Student: The target is a DUF4224 domain-containing protein from Pseudomonadota: MESPLFLTADELSTLTGFKSPARQVEWLRTKGWRFEVNGNRRAIVARKYAEKMLGCGVPEAQTYQPNFGAMQGA

The starting antibody Fv, numbered sequentially along each chain, is: VH: EVQLVESGGGLVQPGGSLRLSCEASEITISDDFMNWVRQAPGKGLEWVSIIFILGRTNYADSVKGRFTISRDNSKNTMYLQMNSLRAEDTAVYYCARNDSDTEELFWGQGTLVTVSS VL: QSVLTQPPSVSAAPGQKVTISCSGSSSKIIRSYVSWYQQLPGTAPKLLIYDDNKRLSGIPDRFSGSKSGTSATLGITGLQTGDEADYYCGTLDVSISRNVFGGGTKLTVL

Backbone model:
């Protein structure tokens, strides 16, 4: 299944610990997260951004540098 | 029954200071967005300041730099420190909380601040 | 500058109906949940209507709220002299981190 572009309402509740949209927005703002508020007062947070904010994924500035010396015995 | 009780109002000269208190019962103030709202005699409601559950604050432009909202969770009490008071600060000051589910305001009874020579 | 606009006054005879409008200077504000507050002379504001159209427990059903587009409306039927008060609309505007109020409407029962 393809992941949604934005966090779902349940995922926002898990992330912030609040079900109220206003409290979710306040949590995001206080913690310095990037988000938008849509026309229905709900926070919009990009999934890939949230994963990166919590330390998931590969650092962009450090490309993988394989240790070919260690693997030459193959 | 939930109650918000304001105190600390009174007569003060321009340039003076006052500290308002709002003591809450049957709720924990750190669980709600807490506000000060004022009403000058014969005028409408004017939002003054808010303290959010994680401690961030915001202020109306007319009071920014002069007023400071704070809370003491051990006393379940919110404060408004008002410095450099001006005649236009004369008002009844209400403590008000935004409900956690529906976000509407529940009000205390107010405390009168009069800034006059 | 986001301001909720209300008529300054309305009046009607006992037993009649009145409506009080609340419109946003920005449509973004009216897309929020609107609450209505009654302030009787010499008293603190009191919640009547929340979530645009829900009455607080104990509020008579002759008070009603509605919202359409960028405007909210408080309706009061069967007017009584005890309904003379100032009425305010309000909302928590999360985009600017503050509560916003209309200018208030004075209801006179003639």
């Amino acid at each position: 299944m393809e992941s949604p572009l934005f966090l779902t309402a349940d995922e926002l509740s898990t992330l912030t610990g609040f079900k109220s949209p206003a409290r979710q927005v306040e949590w995001l703002r206080t913690k310095g997260w990037r988000f938008e508020v849509n026309g229905n007062r709900r926070a919009i947070v990009a999934r890939k951004y949230a994963e990166k904010m919590l330390g998931c994924g590969v650092p962009e500035a450090q490309t993988y540098q394989p240790n070919f010396g260690a693997m030459q015995g193959a | 029954e939930v109650q918000l009780v304001e105190s600390g109002g009174g007569l003060v000269q321009p340039g003076g200071s006052l500290r308002l208190s709002c003591e809450a019962s049957e709720i924990t103030i750190s669980d709600d967005f807490m506000n000060w709202v004022r009403q000058a005699p014969g005028k409408g409601l004017e939002w003054v300041s808010i303290i959010f559950i994680l401690g961030r604050t915001n202020y109306a432009d007319s009071v920014k730099g002069r007023f400071t909202i704070s809370r003491d969770n051990s006393k379940n009490t919110m404060y408004l420190q008002m410095n450099s008071l001006r005649a236009e600060d004369t008002a009844v000051y209400y403590c008000a909380r935004n409900d956690s589910d529906t976000e509407e305001l529940f009000w205390g009874q107010g405390t009168l601040v009069t800034v006059s020579s | 500058q986001s301001v909720l606009t209300q008529p300054p006054s309305v009046s009607a005879a006992p037993g009649q109906k009145v409506t009080i409008s609340c419109s946003g200077s920005s449509s973004k504000i009216i897309r929020s949940y609107v609450s209505w507050y009654q302030q009787l002379p010499g008293t603190a504001p009191k919640l009547l209507i929340y979530d645009d159209n829900k009455r607080l427990s104990g509020i008579p059903d002759r008070f009603s709220g509605s919202k359409s587009g960028t405007s909210a409306t408080l309706g009061i039927t069967g007017l009584q002299t005890g309904d003379e008060a100032d009425y305010y609309c309000g909302t928590l505007d999360v985009s600017i981190s503050r509560n916003v109020f209309g200018g208030g409407t004075k209801l006179t029962v003639l």

How does it sit?

Tutor: The heavy chain lies along a target helix, forming salt bridges with its Arg23 and Glu26. The light chain reaches the target's Val37 to Arg41 stretch. Every structure and binding outcome here is computed, with nothing measured.

Student: Heavy-chain Ile53 rests against target Phe18 and Arg23; light-chain Arg31 hydrogen-bonds to target Gly39's backbone. Does Ile53 to Asp with Arg31 to Tyr strengthen or weaken the complex?

Tutor: Neither, by prediction, so the parent stays. Asp53 only grazes the target, but Tyr31 meets target Asn40 and heavy-chain Ser100 meets target Arg23, perhaps compensating.

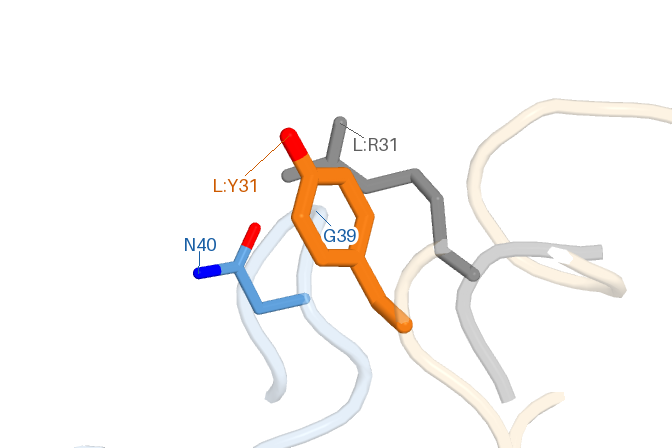
Light-chain Arg31 (gray) to Tyr (orange), with target Gly39 and Asn40 (blue). In every panel, a dashed line is a polar contact in that particular model; the text counts only contacts that most of the models share.

Student: Heavy-chain Phe33 lies against target Ala22, Arg23 and Glu26. Would you expect Phe33 to Val to destabilise the complex?

Tutor: Yes, likely severely. No reliable pose emerges; valine may be too short to cover that helix face.

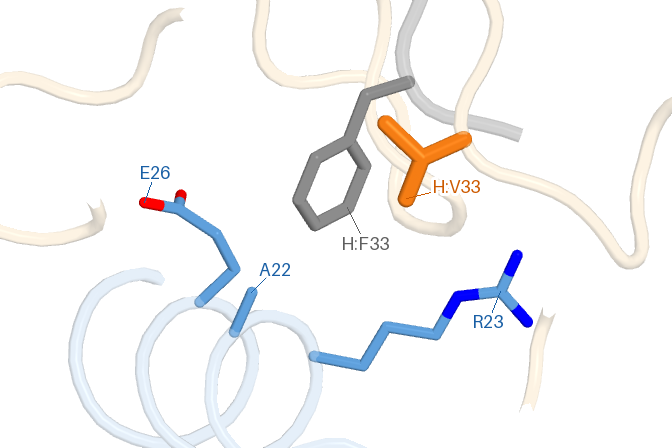
Heavy-chain Phe33 to Val, with target Ala22, Arg23 and Glu26.

Student: Light-chain Tyr33 and Ser95 graze target Arg41 and Arg29, respectively. Should Tyr33 to Gln with Ser95 to Lys improve the binder?

Tutor: No, expect no meaningful change. Lys95 reaches target Val37 and heavy-chain Asn98 gains a backbone hydrogen bond with target Arg23, without evident benefit.

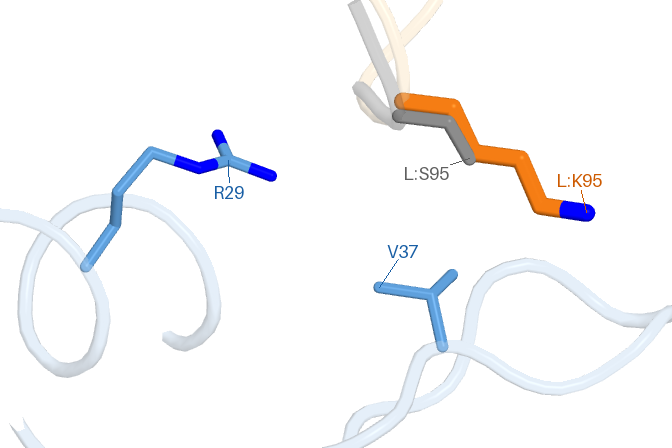
Light-chain Ser95 to Lys, with target Arg29 and Val37.

Student: Heavy-chain Asp32 pairs with target Arg23, and heavy-chain Leu54 touches target Trp27 and Thr30. Would Asp32 to Gln with Leu54 to Asn keep, gain or lose binding?

Tutor: A large loss is predicted, with no dependable pose. Removing the charge, the hydrophobic contact or both could be responsible.

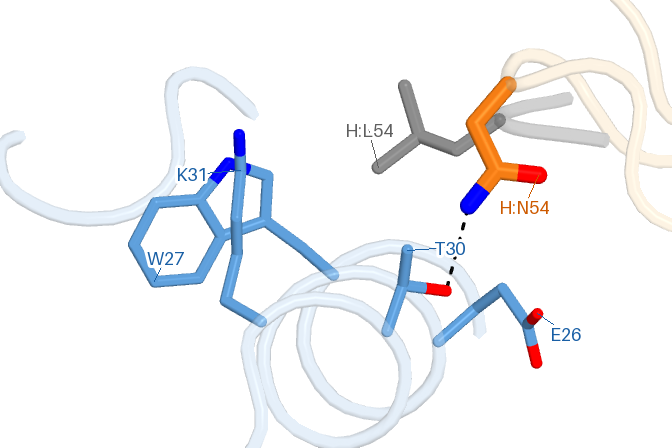
Heavy-chain Leu54 to Asn, with target Trp27 and Thr30.

Student: Heavy-chain Phe33 and Ile53 both touch target Arg23. Does Phe33 to Arg with Ile53 to Asp strengthen or weaken the complex?

Tutor: It greatly weakens the predicted complex, leaving the pose uncertain. Asp53 is tolerated in an earlier mutant, so suspicion falls on losing the ring.

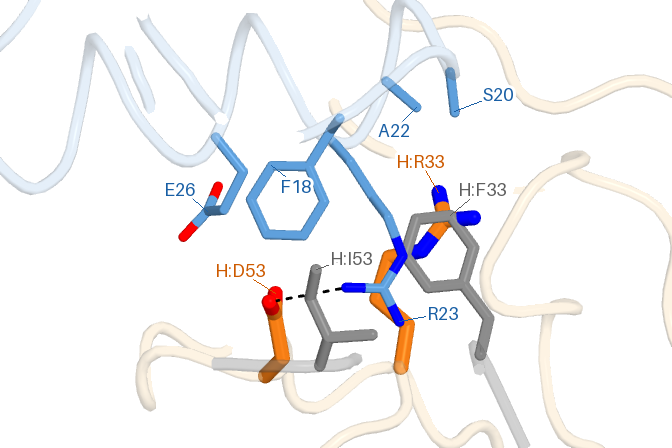
Heavy-chain Phe33 to Arg and Ile53 to Asp, with target Phe18, Ala22 and Arg23.

Student: Would light-chain Arg31 to Lys, at the hydrogen bond to target Gly39, destabilise the complex?

Tutor: No, predicted stability stays about the same. Lysine touches Gly39 without that bond, suggesting it is dispensable.

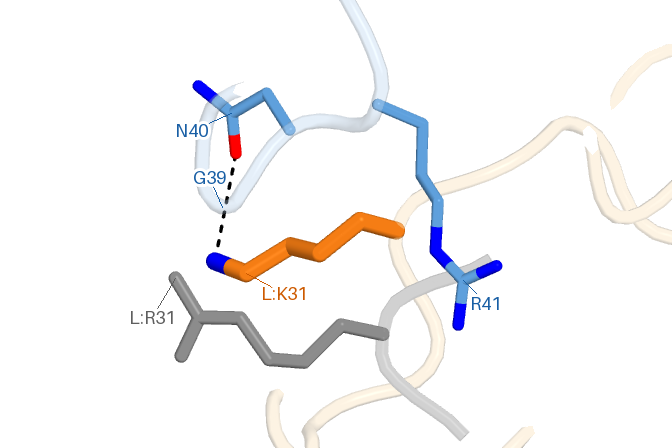
Light-chain Arg31 to Lys, with target Gly39, Asn40 and Arg41.

Student: Heavy-chain Arg56 pairs with target Glu26 near target Arg29; heavy-chain Asn98 has no consistent contact. Should Arg56 to Tyr with Asn98 to Asp improve the binder?

Tutor: No, expect a steep decline and no trustworthy pose. Tyrosine cannot keep the salt bridge, though the added aspartate may also hurt.

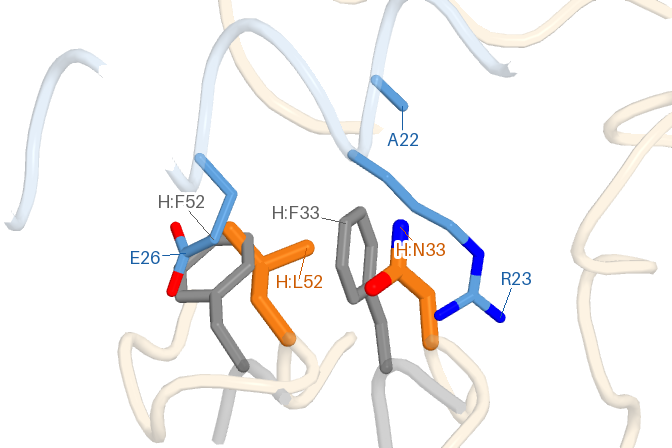
Heavy-chain Phe33 to Asn and Phe52 to Leu, with target Ala22, Arg23 and Glu26.

Student: One mutant comes just before that Arg56 pair: heavy-chain Phe33 to Asn with Phe52 to Leu, replacing two rings that touch target Glu26. Would it keep, gain or lose binding?

Tutor: It is predicted to lose much binding, without a settled pose. Smaller side chains probably leave the helix uncovered. Neither this mutant nor the Arg56 pair replaces the parent.

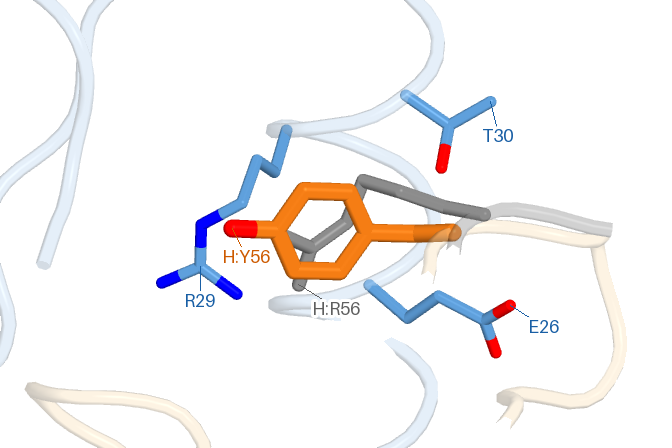
Heavy-chain Arg56 to Tyr, with target Glu26, Arg29 and Thr30.

Student: Light-chain Arg31 contacts target Gly39, and light-chain Ser95 brushes target Arg29. Does Arg31 to Tyr with Ser95 to Gln strengthen or weaken the complex?

Tutor: Neither, in the prediction. Tyr31 still touches Gly39, and Gln95 only skims target Arg29 and Val37, apparently adding little.

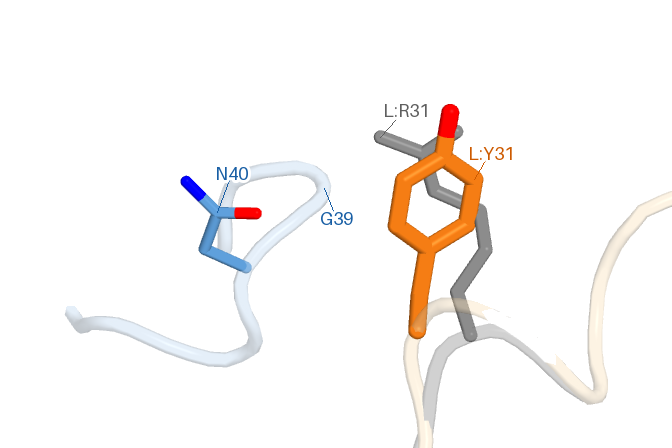
Light-chain Arg31 to Tyr, with target Gly39 and Asn40.

Student: Heavy-chain Thr102 lacks a steady contact. Would Thr102 to Ile, with light-chain Ser95 to Arg beside target Arg29, destabilise the complex?

Tutor: No, it is predicted to be stabilised, and this mutant becomes the parent. Arg95 lies against target Val37 and hydrogen-bonds to the target backbone at Val37 and Asn38. Ile102 grazes target Arg41, which gains a salt bridge with heavy-chain Glu104. Arginine's reach and donor groups plausibly suit that strand, but either substitution could contribute.

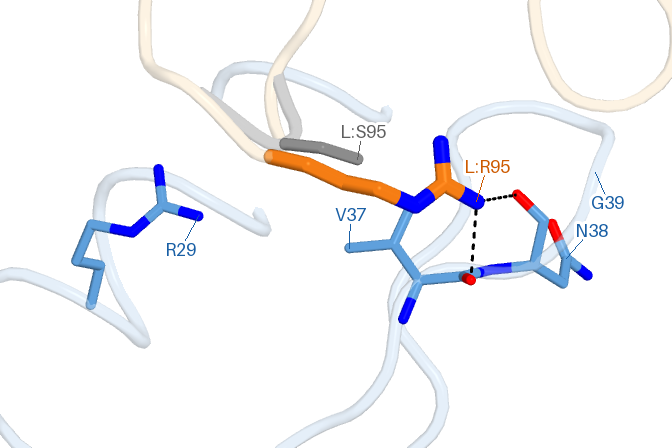
Light-chain Ser95 to Arg, with target Arg29, Val37 and Asn38.

Student: Heavy-chain Phe33 now touches target Ala22 and Arg23; light-chain Val94 touches target Ala22, Val25, Val37 and Arg41. Should changing both to Leu improve the binder?

Tutor: No, expect a large decline. Leu94 keeps valine's contacts, but Leu33 scarcely reaches Ala22, and light-chain Arg95 loses its bonds to the strand. The missing ring is the likelier cause.

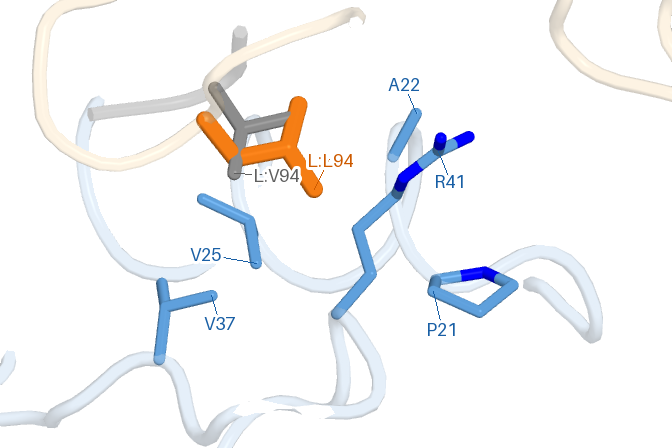
Light-chain Val94 to Leu, with target Ala22, Val25, Val37 and Arg41.

Student: On that same patch, would light-chain Val94 to Met alone keep, gain or lose binding?

Tutor: It is predicted to gain, and is carried forward. Met94 trades target Val37 for Glu26 and keeps its other contacts, while light-chain Leu92 meets target Arg41 and heavy-chain Arg56 regains target Arg29. A longer, flexible hydrophobic side chain may fit the helix better.

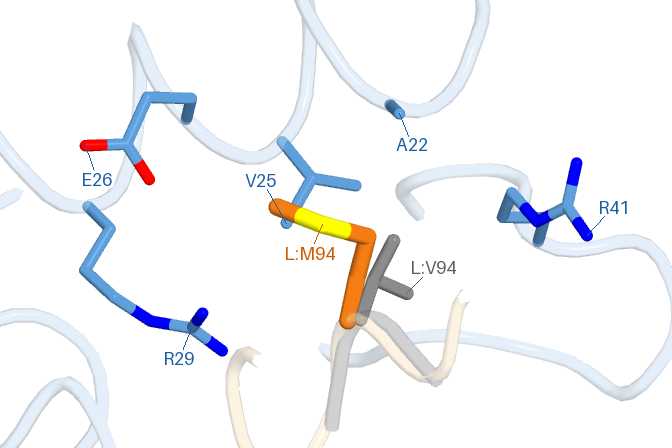
Light-chain Val94 to Met, with target Ala22, Val25, Glu26 and Arg41.

Student: Light-chain Ser97 hydrogen-bonds to target Arg29. Does Ser97 to Lys strengthen or weaken the complex?

Tutor: It weakens the modelled complex. Lysine touches Arg29 without the hydrogen bond, and heavy-chain Asp32 and Arg56 lose their salt bridges. Repulsion between like charges may shift the binder.

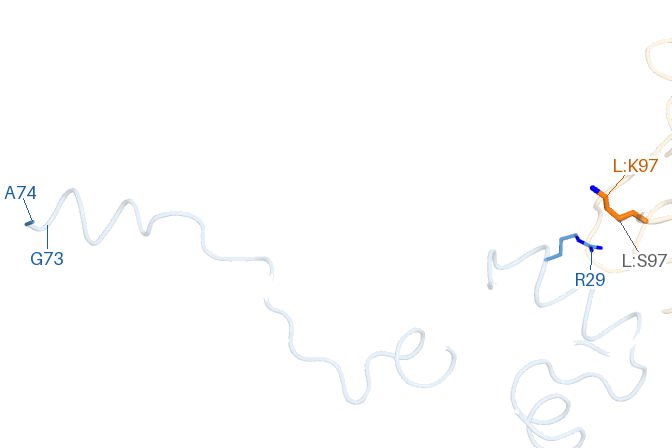
Light-chain Ser97 to Lys, with target Arg29.

Student: Heavy-chain Asp31 has a backbone hydrogen bond with target Arg23, and heavy-chain Arg56 pairs with target Glu26. Would Asp31 to Pro with Arg56 to Tyr destabilise the complex?

Tutor: Yes, severe destabilisation is expected, with no reliable pose. The salt bridge is again a suspect, though proline could also distort its loop.

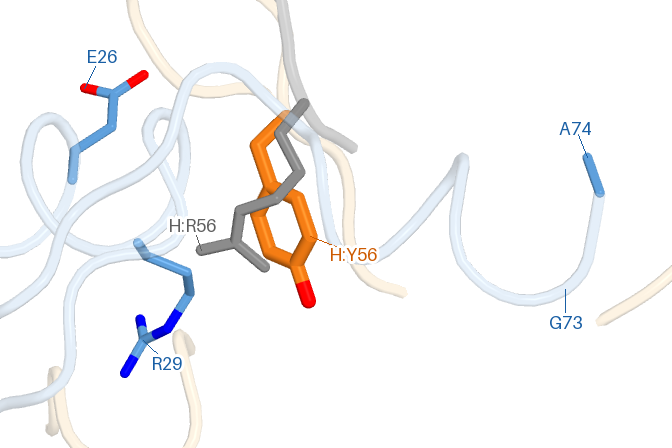
Heavy-chain Arg56 to Tyr, with target Glu26 and Arg29.

Student: Heavy-chain Glu103 bonds with target Ser20, Ala22 and Arg41; heavy-chain Asp99 has no steady contact. Should Asp99 to Glu with Glu103 to Asp improve the binder?

Tutor: No, expect a decline. Glu99 remains unengaged, Asp103 keeps only the Ser20 hydrogen bond, and light-chain contacts with Arg41 fall away. Aspartate seems too short to span the site.

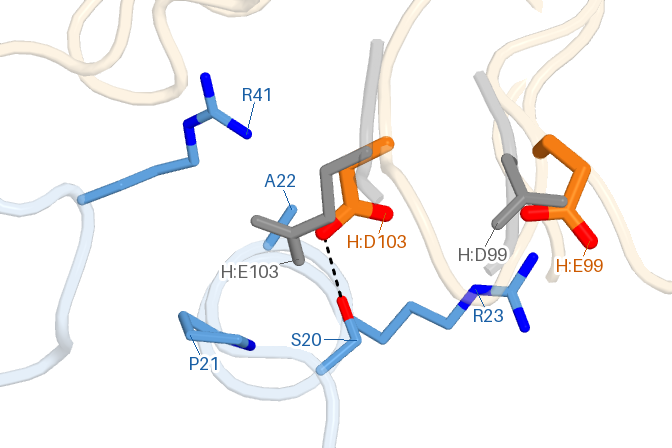
Heavy-chain Glu103 to Asp and Asp99 to Glu, with target Ser20, Ala22 and Arg41.

Student: Heavy-chain Leu54 covers target Trp27 and Thr30, near heavy-chain Arg56's salt bridge. Would Leu54 to Tyr with Arg56 to Leu keep, gain or lose binding?

Tutor: A large loss is expected. Tyr54 adds contacts with target Phe18 and Glu26, but Leu56 merely brushes target Arg29 and Thr30. Extra packing apparently cannot replace the charge pair, although neither substitution is tested alone.

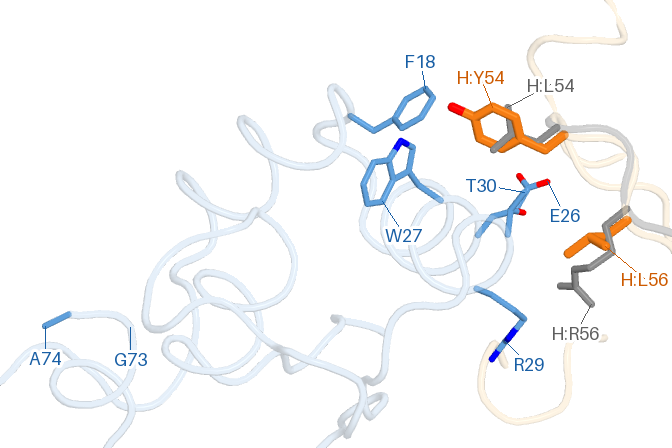
Heavy-chain Leu54 to Tyr and Arg56 to Leu, with target Glu26, Trp27 and Thr30.

Student: Light-chain Arg31 now skims target Gly39 and Asn40; light-chain Tyr33 rests on target Asn40 and Arg41. Does Arg31 to Tyr with Tyr33 to Lys strengthen or weaken the complex?

Tutor: It strengthens the predicted complex, giving a new parent. Tyr31 grazes target Asn38 and Gly39, and Lys33 keeps only Asn40. These contacts do not explain the gain.

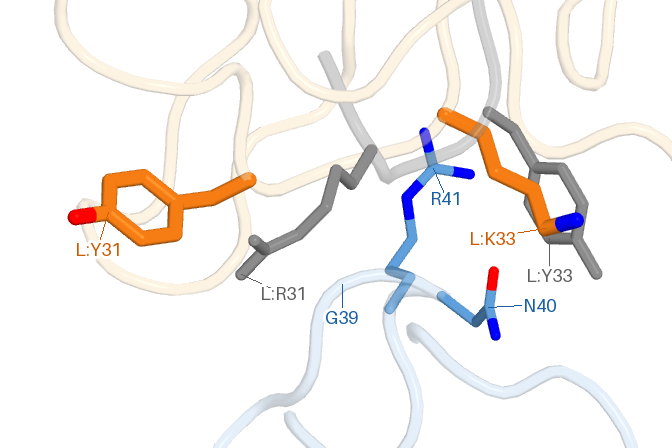
Light-chain Tyr33 to Lys and Arg31 to Tyr, with target Gly39, Asn40 and Arg41.

Student: Heavy-chain Asp32 and Glu103 pair with target Arg23 and Arg41, respectively. Would changing both to Ser destabilise the complex?

Tutor: Yes, greatly, by prediction. Ser32 has no lasting contact, and Ser103 only hydrogen-bonds to Arg41. Losing both salt bridges is a plausible cause.

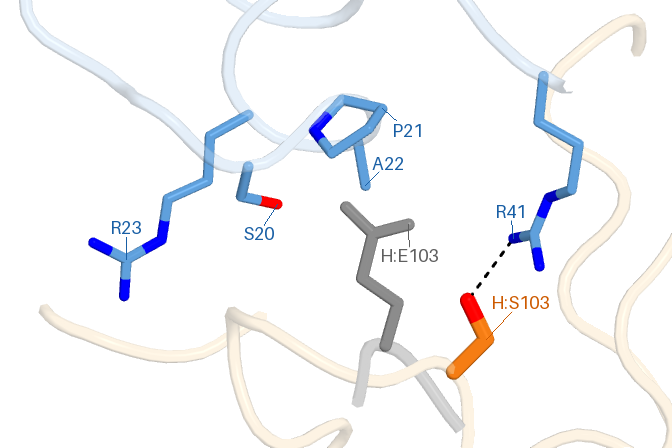
Heavy-chain Glu103 to Ser, with target Ser20, Ala22 and Arg41.

Student: Which design is best overall?

Tutor: The current parent, predicted to be far better than the start, with a confidently modelled interface. It carries heavy-chain Thr102 to Ile and light-chain Arg31 to Tyr, Tyr33 to Lys, Val94 to Met and Ser95 to Arg: VH: EVQLVESGGGLVQPGGSLRLSCEASEITISDDFMNWVRQAPGKGLEWVSIIFILGRTNYADSVKGRFTISRDNSKNTMYLQMNSLRAEDTAVYYCARNDSDIEELFWGQGTLVTVSS VL: QSVLTQPPSVSAAPGQKVTISCSGSSSKIIYSKVSWYQQLPGTAPKLLIYDDNKRLSGIPDRFSGSKSGTSATLGITGLQTGDEADYYCGTLDMRISRNVFGGGTKLTVL

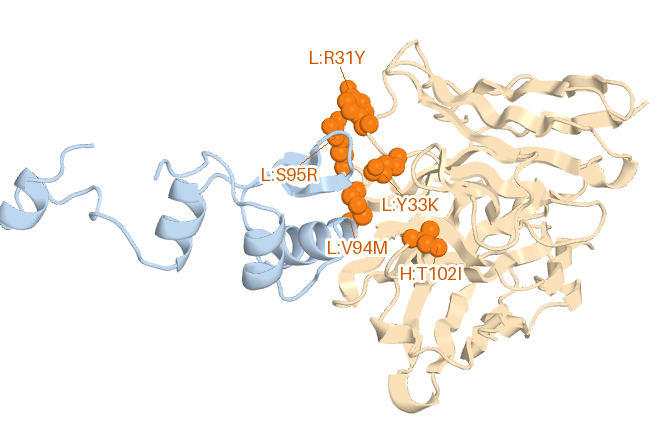
The final complex, with the target pale blue, the binder pale orange and changed side chains as orange spheres.

Student: What does this target want from a binder?

Tutor: The predictions favor an aromatic ring at heavy-chain 33 against the helix, and complementary charges: heavy-chain Asp32 for target Arg23, heavy-chain Arg56 for target Glu26, and the long heavy-chain Glu103 for target Arg41. The evidence for those charges comes from paired substitutions.

In the light chain, they favor flexible, hydrophobic Met94, small, polar Ser97, and possibly Arg95 along the target strand, while position 31 is permissive. They argue against replacing heavy-chain Phe33, shortening or neutralising the salt-bridging side chains, and putting lysine at light-chain 97 beside target Arg29.